Scientist: Which surface of the target does this minibinder cover?

Colleague: The target is a bacterial BrnT family toxin, and the site takes in a strand, a helix near the C-terminus and the neighboring loops. Every structure and outcome here is a computed prediction, not a laboratory measurement.

Scientist: The target sequence is MDILPEPLVFEWDTGNFDKNERQHGVTNKEAEEIFVHKPLLLLQDTVHSKGEMRYQVMGETGATRLLFIVFTVRKRKVRIISARLMDKKERRMYEKAKKI

The starting binder is SRRARRALRRELERLLARVQAEARRRGESVAYVYWEGEPSLAQLLDSIAAAVGVGKDEGSKRRFRREYEALKRKYEAL

Predicted starting complex, target first:
Amino acid sequence: MDILPEPLVFEWDTGNFDKNERQHGVTNKEAEEIFVHKPLLLLQDTVHSKGEMRYQVMGETGATRLLFIVFTVRKRKVRIISARLMDKKERRMYEKAKKI
Amino acid sequence: SRRARRALRRELERLLARVQAEARRRGESVAYVYWEGEPSLAQLLDSIAAAVGVGKDEGSKRRFRREYEALKRKYEAL
């Protein structure tokens, strides 16, 4: 089952446009970058699946920043809800997934 | 051989699907790893390890880890 839309298209509006840059120093462009760099670790949150499914994704930007992103998919577009640097626990999880 | 590699790929894909299905049944987050292009056998092993590792139920993790190790040994024998 493919969770990410193809082609990869993002939804930005006044509700999310520059929020993550203000709050976390993560630009929209940086957040979009992790969806095209591999490996990408995605966690589907099943607790809230009755309506709009939310996903957690951990990945690396082109500048090697490690980001944790919460997003949803609406009408085949990725809507980023939150984007920030990984904390220690998340970095450990992501690096463990990359090993082997 | 090509046949052995193909059979192992199917076993790895099946195990990954089972790990993901168990997480779904338990109401836990379901883990996916996206690789560039079609994943290699080694990358499928990595996906399974990641999926097992993010789980919260130690009993199921131990059982899946045992299966993972068995398939990893098959991979190493190729």
């Amino acid at each position: 089952m493919d969770i990410l839309p193809e082609p990869l298209v993002f939804e930005w509006d006044t509700g999310n446009f520059d929020k993550n840059e203000r709050q976390h120093g993560v630009t929209n462009k940086e957040a979009e970058e992790i969806f095209v760099h591999k490996p990408l670790l995605l966690l589907q949150d099943t607790v809230h699946s009755k309506g709009e499914m939310r996903y957690q994704v951990m990945g690396e930007t082109g500048a090697t920043r490690l980001l944790f992103i919460v997003f949803t998919v609406r009408k085949r577009k990725v809507r980023i809800i939150s984007a920030r640097l990984m904390d220690k626990k998340e970095r450990r999880m992501y690096e463990k997934a990359k090993k082997i | 051989s090509r046949r052995a590699r193909r059979a192992l790929r199917r076993e790895l894909e099946r195990l990954l699907a089972r790990v993901q299905a168990e997480a779904r049944r338990r109401g836990e987050s379901v883990a996916y790893v996206y690789w560039e292009g079609e994943p290699s056998l080694a990358q499928l092993l990595d996906s399974i390890a990641a999926a097992v590792g993010v789980g919260k139920d130690e009993g199921s993790k131990r059982r899946f880890r045992r299966e993972y190790e068995a398939l990893k040994r098959k991979y190493e024998a190729l």

That start is our baseline, meaning the best design so far. Claim: E28→D, in a binder loop, makes a better binder. Agree or disagree?

Colleague: Disagree; predicted binding is about equal. The acidic side chain gets shorter, but neither version is placed reliably on the target, so no contacts can be assigned.

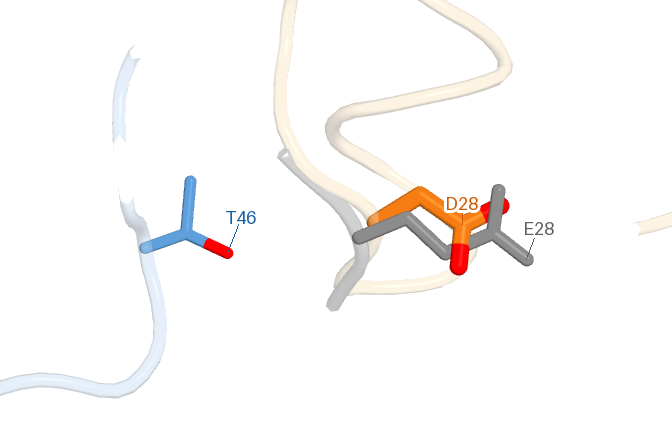
E28→D is shown with target T46, with the old side chain gray, the new one orange and the target residue blue. In every panel, a dashed line is a polar contact in that particular model; only those that persist from model to model count as bonds in the text.

Scientist: True or false: Y68→F, in the binder's third helix, weakens binding.

Colleague: False; modelled binding barely shifts. Without the hydroxyl, the binder's position remains uncertain.

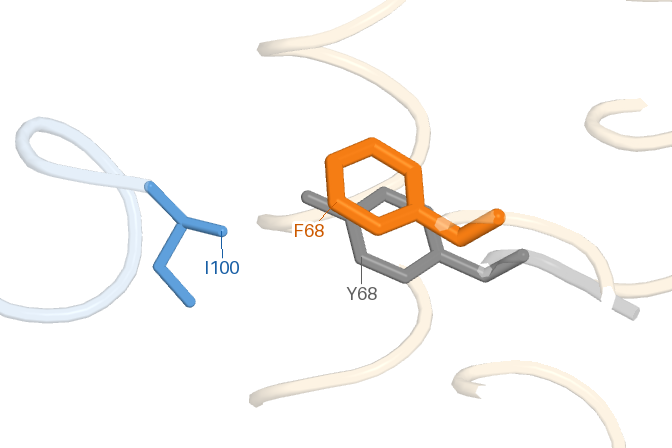
Y68→F is shown with target I100.

Scientist: Up, down or flat: binding after the loop charge reversal E36→K?

Colleague: Flat, in the prediction. The lysine only grazes target K38.

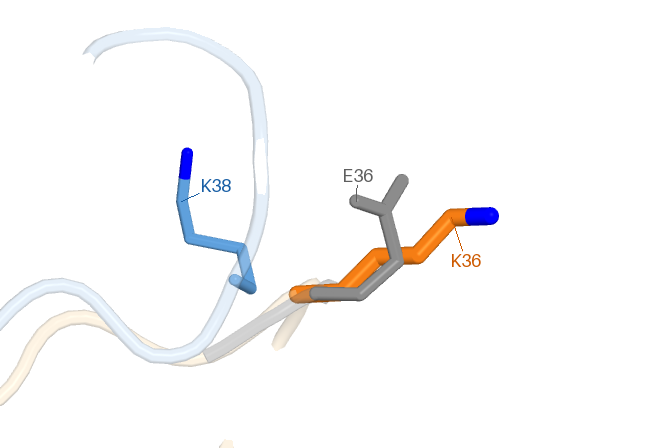
E36→K is shown with target K38.

Scientist: What is the net effect of V33→I, in the binder's strand?

Colleague: No net effect is predicted. The larger isoleucine rests against target A97, apparently too small an addition to matter.

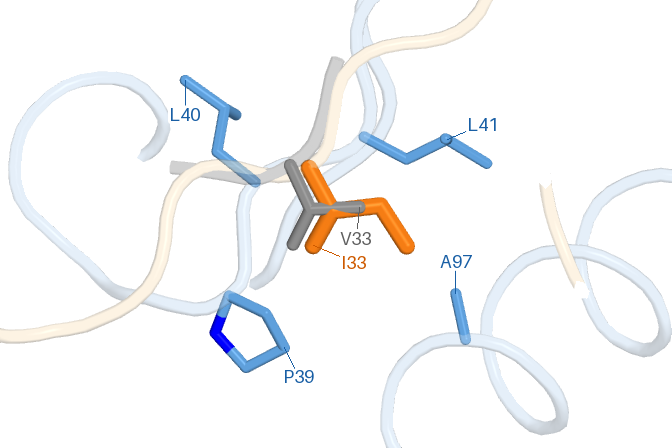
V33→I is shown with target P39, L40, L41 and A97.

Scientist: Does Y32→R, in the same strand, cost us anything?

Colleague: No predicted cost. The binder has no reliable placement with either residue, though, so this says little about a formed interface.

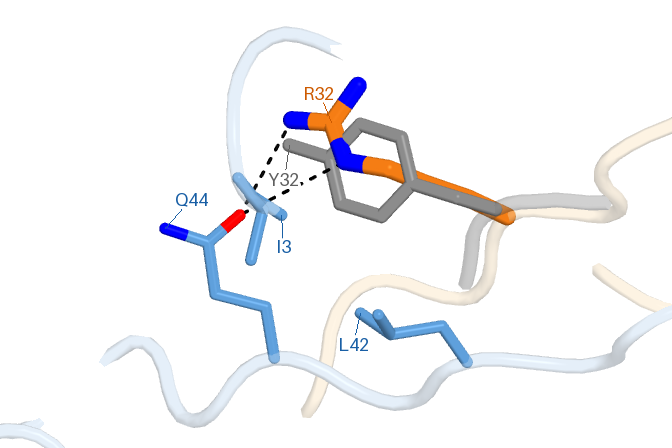
Y32→R is shown with target I3, L42 and Q44.

Scientist: We still have the starting baseline, with no dependable contacts. D46→V, in the second helix: good idea or bad?

Colleague: Good idea; predicted affinity rises sharply, and this variant becomes the baseline. Valine sits against target A97 and I100. Those nonpolar side chains probably suit it much better than aspartate, whose charge is costly to remove from water.

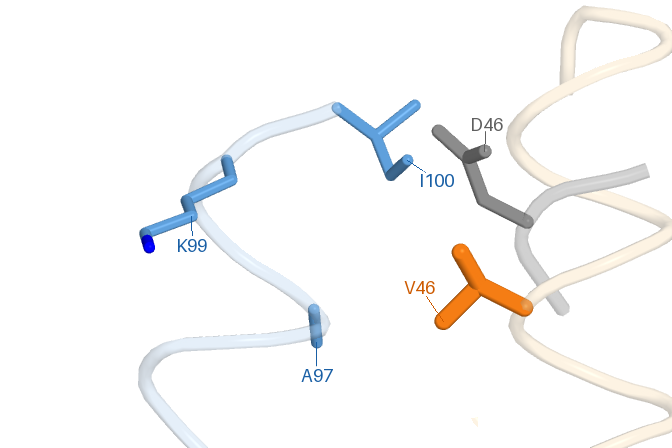
D46→V is shown with target A97, K99 and I100.

Scientist: Binder V30, in the strand, makes a backbone hydrogen bond with target Q44. Claim: V30→E improves on the baseline.

Colleague: Disagree; it is predicted to bind far worse. The backbone bond survives, while binder Q43 loses contact with target I100. The local contacts don't explain the drop, though glutamate generally favors strands less than valine does.

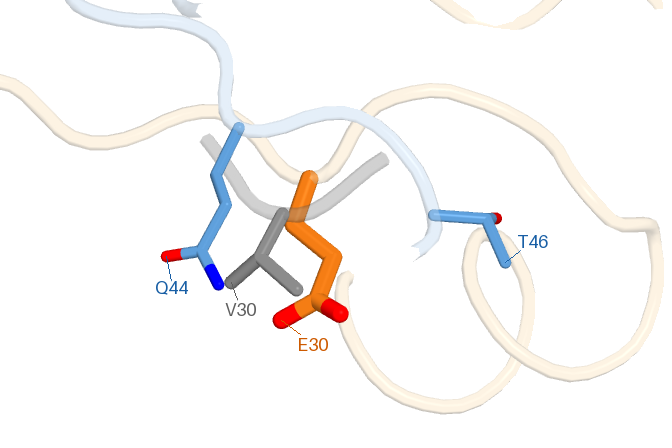
V30→E is shown with target Q44 and T46.

Scientist: Further along that strand, Y34 lies against target K38, L40 and L42 and bonds backbone to backbone with L40. True or false: Y34→R weakens binding.

Colleague: True, predicted binding is far weaker, and the binder no longer has a dependable placement. Arginine probably covers the leucines poorly, and it would bring positive charge near target K38.

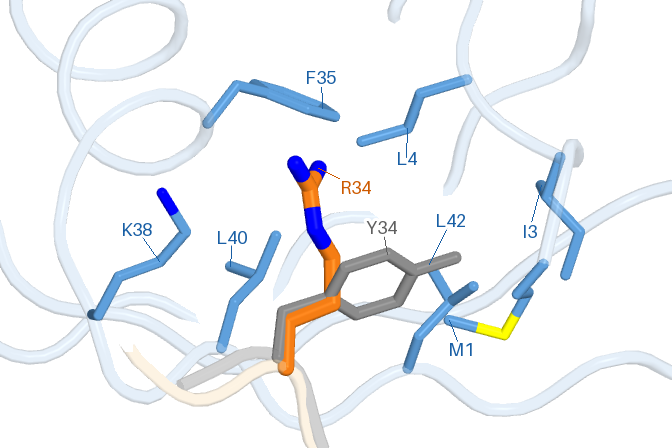
Y34→R is shown with target residues including K38, L40 and L42.

Scientist: A49, in the binder's second helix, has no consistent target contact. Up, down or flat after A49→E?

Colleague: Up, by the prediction, so the replacement joins the baseline. Glutamate forms a salt bridge with target K96, the likely source of the gain. Binder S29 and V33 also pick up contacts with target L43 and L41, respectively.

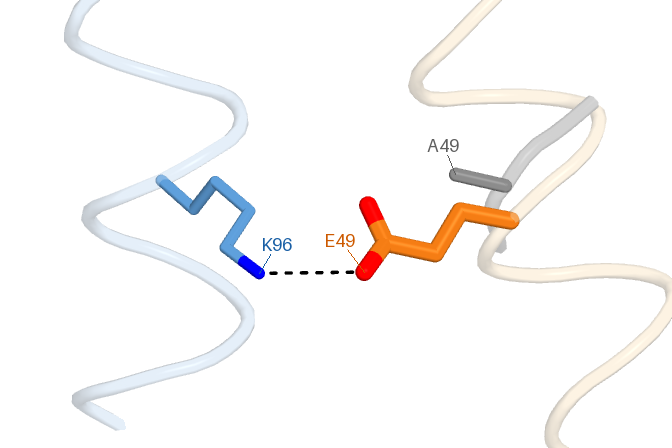
A49→E is shown with target K96.

Scientist: So binder loop residue S29 now touches target L43. What is the net effect of S29→R?

Colleague: Essentially none in modelled binding, so serine stays. Arginine reaches target L43 and D45 and hydrogen-bonds to target Q56. Binder Y32 gains a hydrogen bond to target Q44, while binder V33 leaves target L41. The new polar bonds may do little more than replace bonds to water.

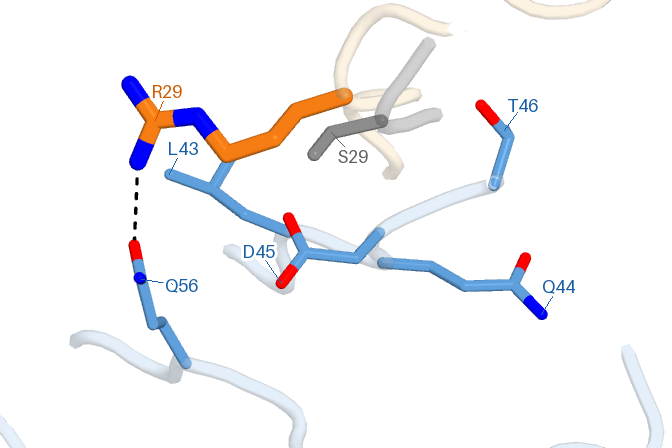
S29→R is shown with target L43, Q44, D45, T46 and Q56.

Scientist: A50, in the binder's second helix, makes no lasting target contact. Does A50→I cost us anything?

Colleague: No, it gains predicted binding and is carried forward. Isoleucine contacts L41 on the target's strand and M93 on its helix, plausibly filling nonpolar space that alanine cannot reach. Binder W35 and A42 also gain target I100, and binder V46 gains target K96. Meanwhile binder S29 and V54 lose target L43, and binder V33 loses target L41, suggesting a small shift in seating.

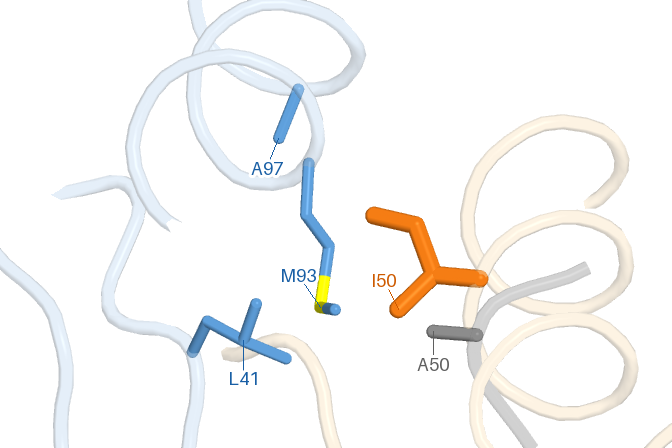
A50→I is shown with target L41, M93 and A97.

Scientist: Binder V46 now touches target K96, A97 and I100. Is V46→W a good idea or a bad one?

Colleague: Neither, really; predicted binding holds steady, and valine stays. Tryptophan spans target L41, M93, A97 and I100, and binder S29, Y32 and V33 gain contacts along the target's strand. But binder W35 and A42 lose target I100, and binder E49 packs less against target K96, so the changes may cancel. Nonpolar character seems to matter more here than size.

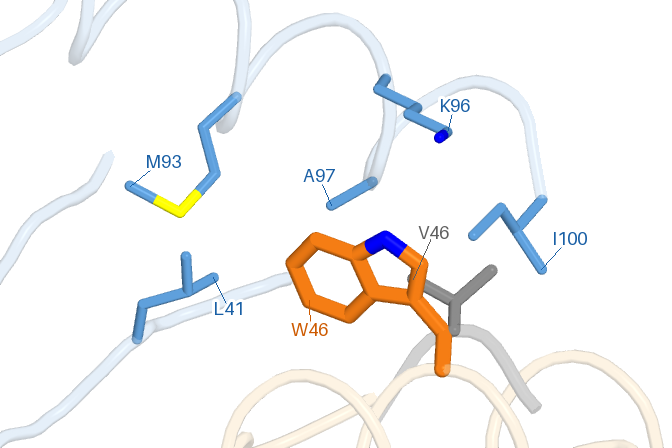
V46→W is shown with target L41, M93, K96, A97 and I100.

Scientist: In this baseline, binder Y34 touches target M1, K38 and L42 and keeps its backbone bond to L40. Claim: the Y34→M variant binds better.

Colleague: Disagree; it is predicted to be about equal. Methionine keeps the bond and lies against target M1, L4, K38 and L40, while binder Y32 gains target M1. An aromatic ring appears unnecessary.

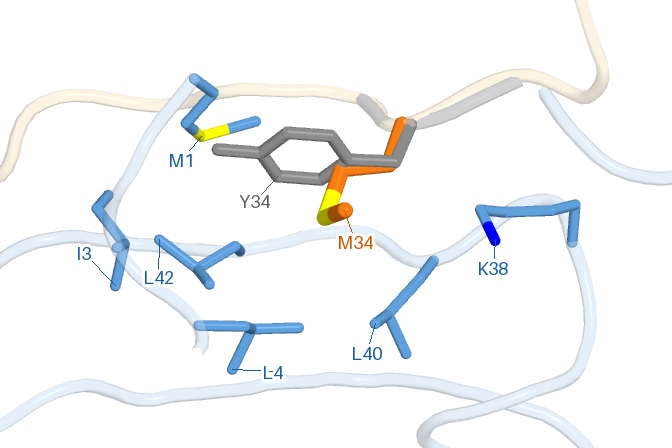
Y34→M is shown with target residues including M1, L4, K38 and L40.

Scientist: From that same tyrosine, true or false: Y34→F makes a weaker binder.

Colleague: False; computed binding hardly moves. Phenylalanine covers target M1, K38, L40 and L42 with the backbone bond intact, so the hydroxyl seems dispensable.

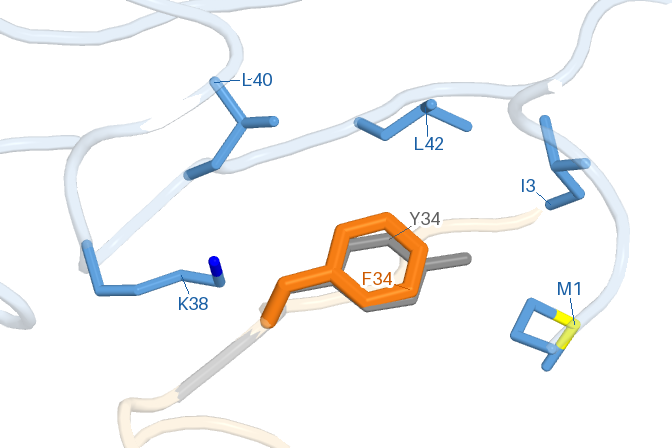
Y34→F is shown with target M1, I3, K38, L40 and L42.

Scientist: Binder loop residue W35 rests on target P39, A97 and I100. Up, down or flat after W35→Y?

Colleague: Flat, as modelled. Tyrosine keeps target P39 and A97, loses I100 and hydrogen-bonds to the backbone of A97, perhaps an even trade.

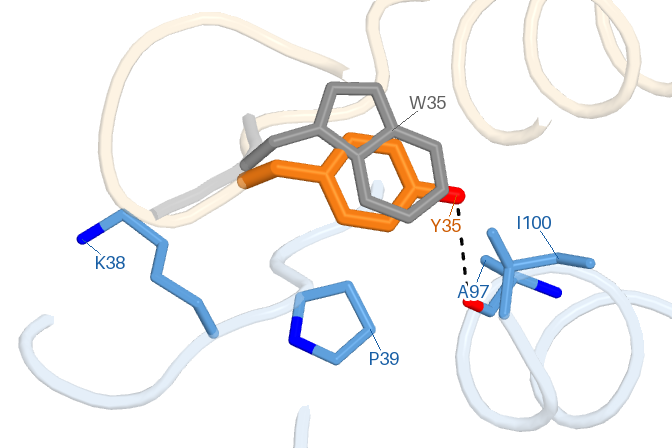
W35→Y is shown with target K38, P39, A97 and I100.

Scientist: The baseline still has Y34 against target M1, K38 and L42. What is the net effect of Y34→L?

Colleague: No net change in expected binding. Leucine touches target M1, K38 and L40 and retains the backbone bond, and binder Y32 gains target M1. With methionine, phenylalanine and leucine all matching tyrosine, and arginine far behind, the position seems to need an uncharged, largely hydrophobic side chain.

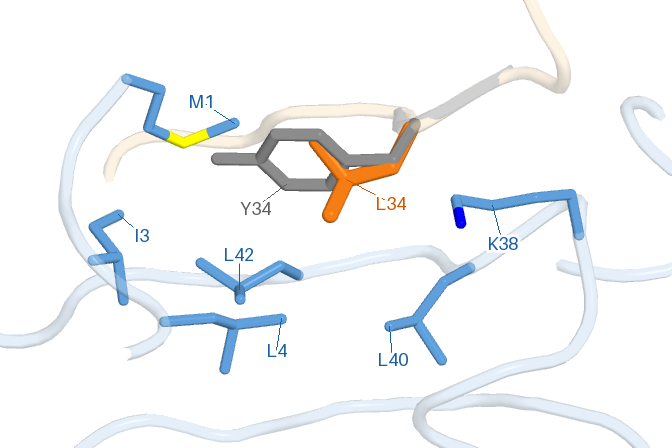
Y34→L is shown with target residues including M1, K38, L40 and L42.

Scientist: Q43, in the binder's second helix, touches target I100. Does Q43→I cost us anything?

Colleague: Yes, a great deal of predicted binding is lost. Isoleucine still touches target I100, and binder V54 gains target L43, so the contacts don't account for it. A hydrophobic neighbor does not guarantee that a hydrophobic replacement helps.

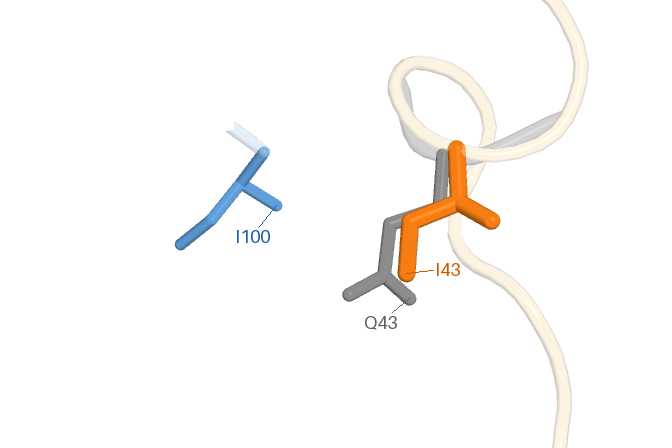
Q43→I is shown with target I100.

Scientist: Next door, binder A42 also touches target I100. A42→G: good idea or bad?

Colleague: Neither; modelled binding holds, and alanine stays. Glycine scarcely reaches target I100, suggesting that the methyl group contributes little.

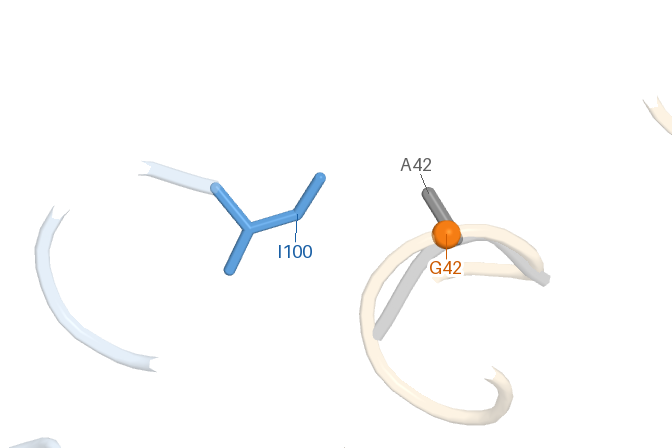
A42→G is shown with target I100.

Scientist: Which design comes out best overall?

Colleague: The variant carrying D46→V, A49→E and A50→I. It is predicted to bind far better than the start, with a confidently modelled interface. Its sequence is SRRARRALRRELERLLARVQAEARRRGESVAYVYWEGEPSLAQLLVSIEIAVGVGKDEGSKRRFRREYEALKRKYEAL

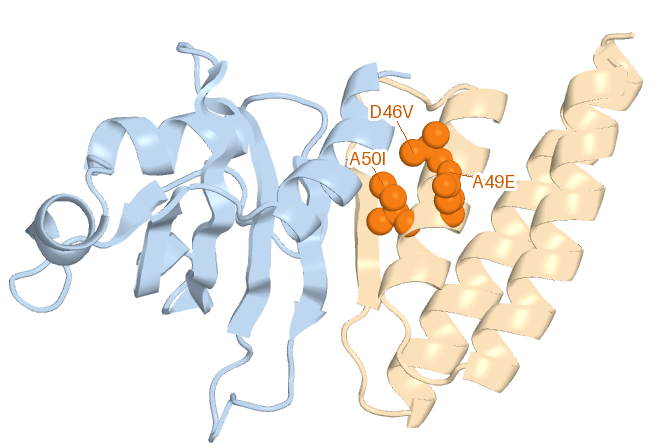
The final complex is shown with the target pale blue, the binder pale orange and the side chains that differ from the start as orange spheres.

Scientist: So what does this target want from a binder?

Colleague: The predictions favor a paired strand alongside a helix with a nonpolar face. Binder V30, Y32 and Y34 make backbone hydrogen bonds to target Q44, L42 and L40, respectively. Binder position 34 takes a sizeable hydrophobic side chain, and either tryptophan or tyrosine at 35 covers target P39 and A97.

On the binder's second helix, they favor a hydrophobic residue at 46 against target A97 and I100, isoleucine at 50 against target L41 and M93, and glutamate at 49 paired with target K96. They argue against aspartate at binder position 46, glutamate at 30 and arginine at 34, and for keeping glutamine over isoleucine at 43. Extra contacts alone, as with binder R29 or W46, bring no predicted advantage.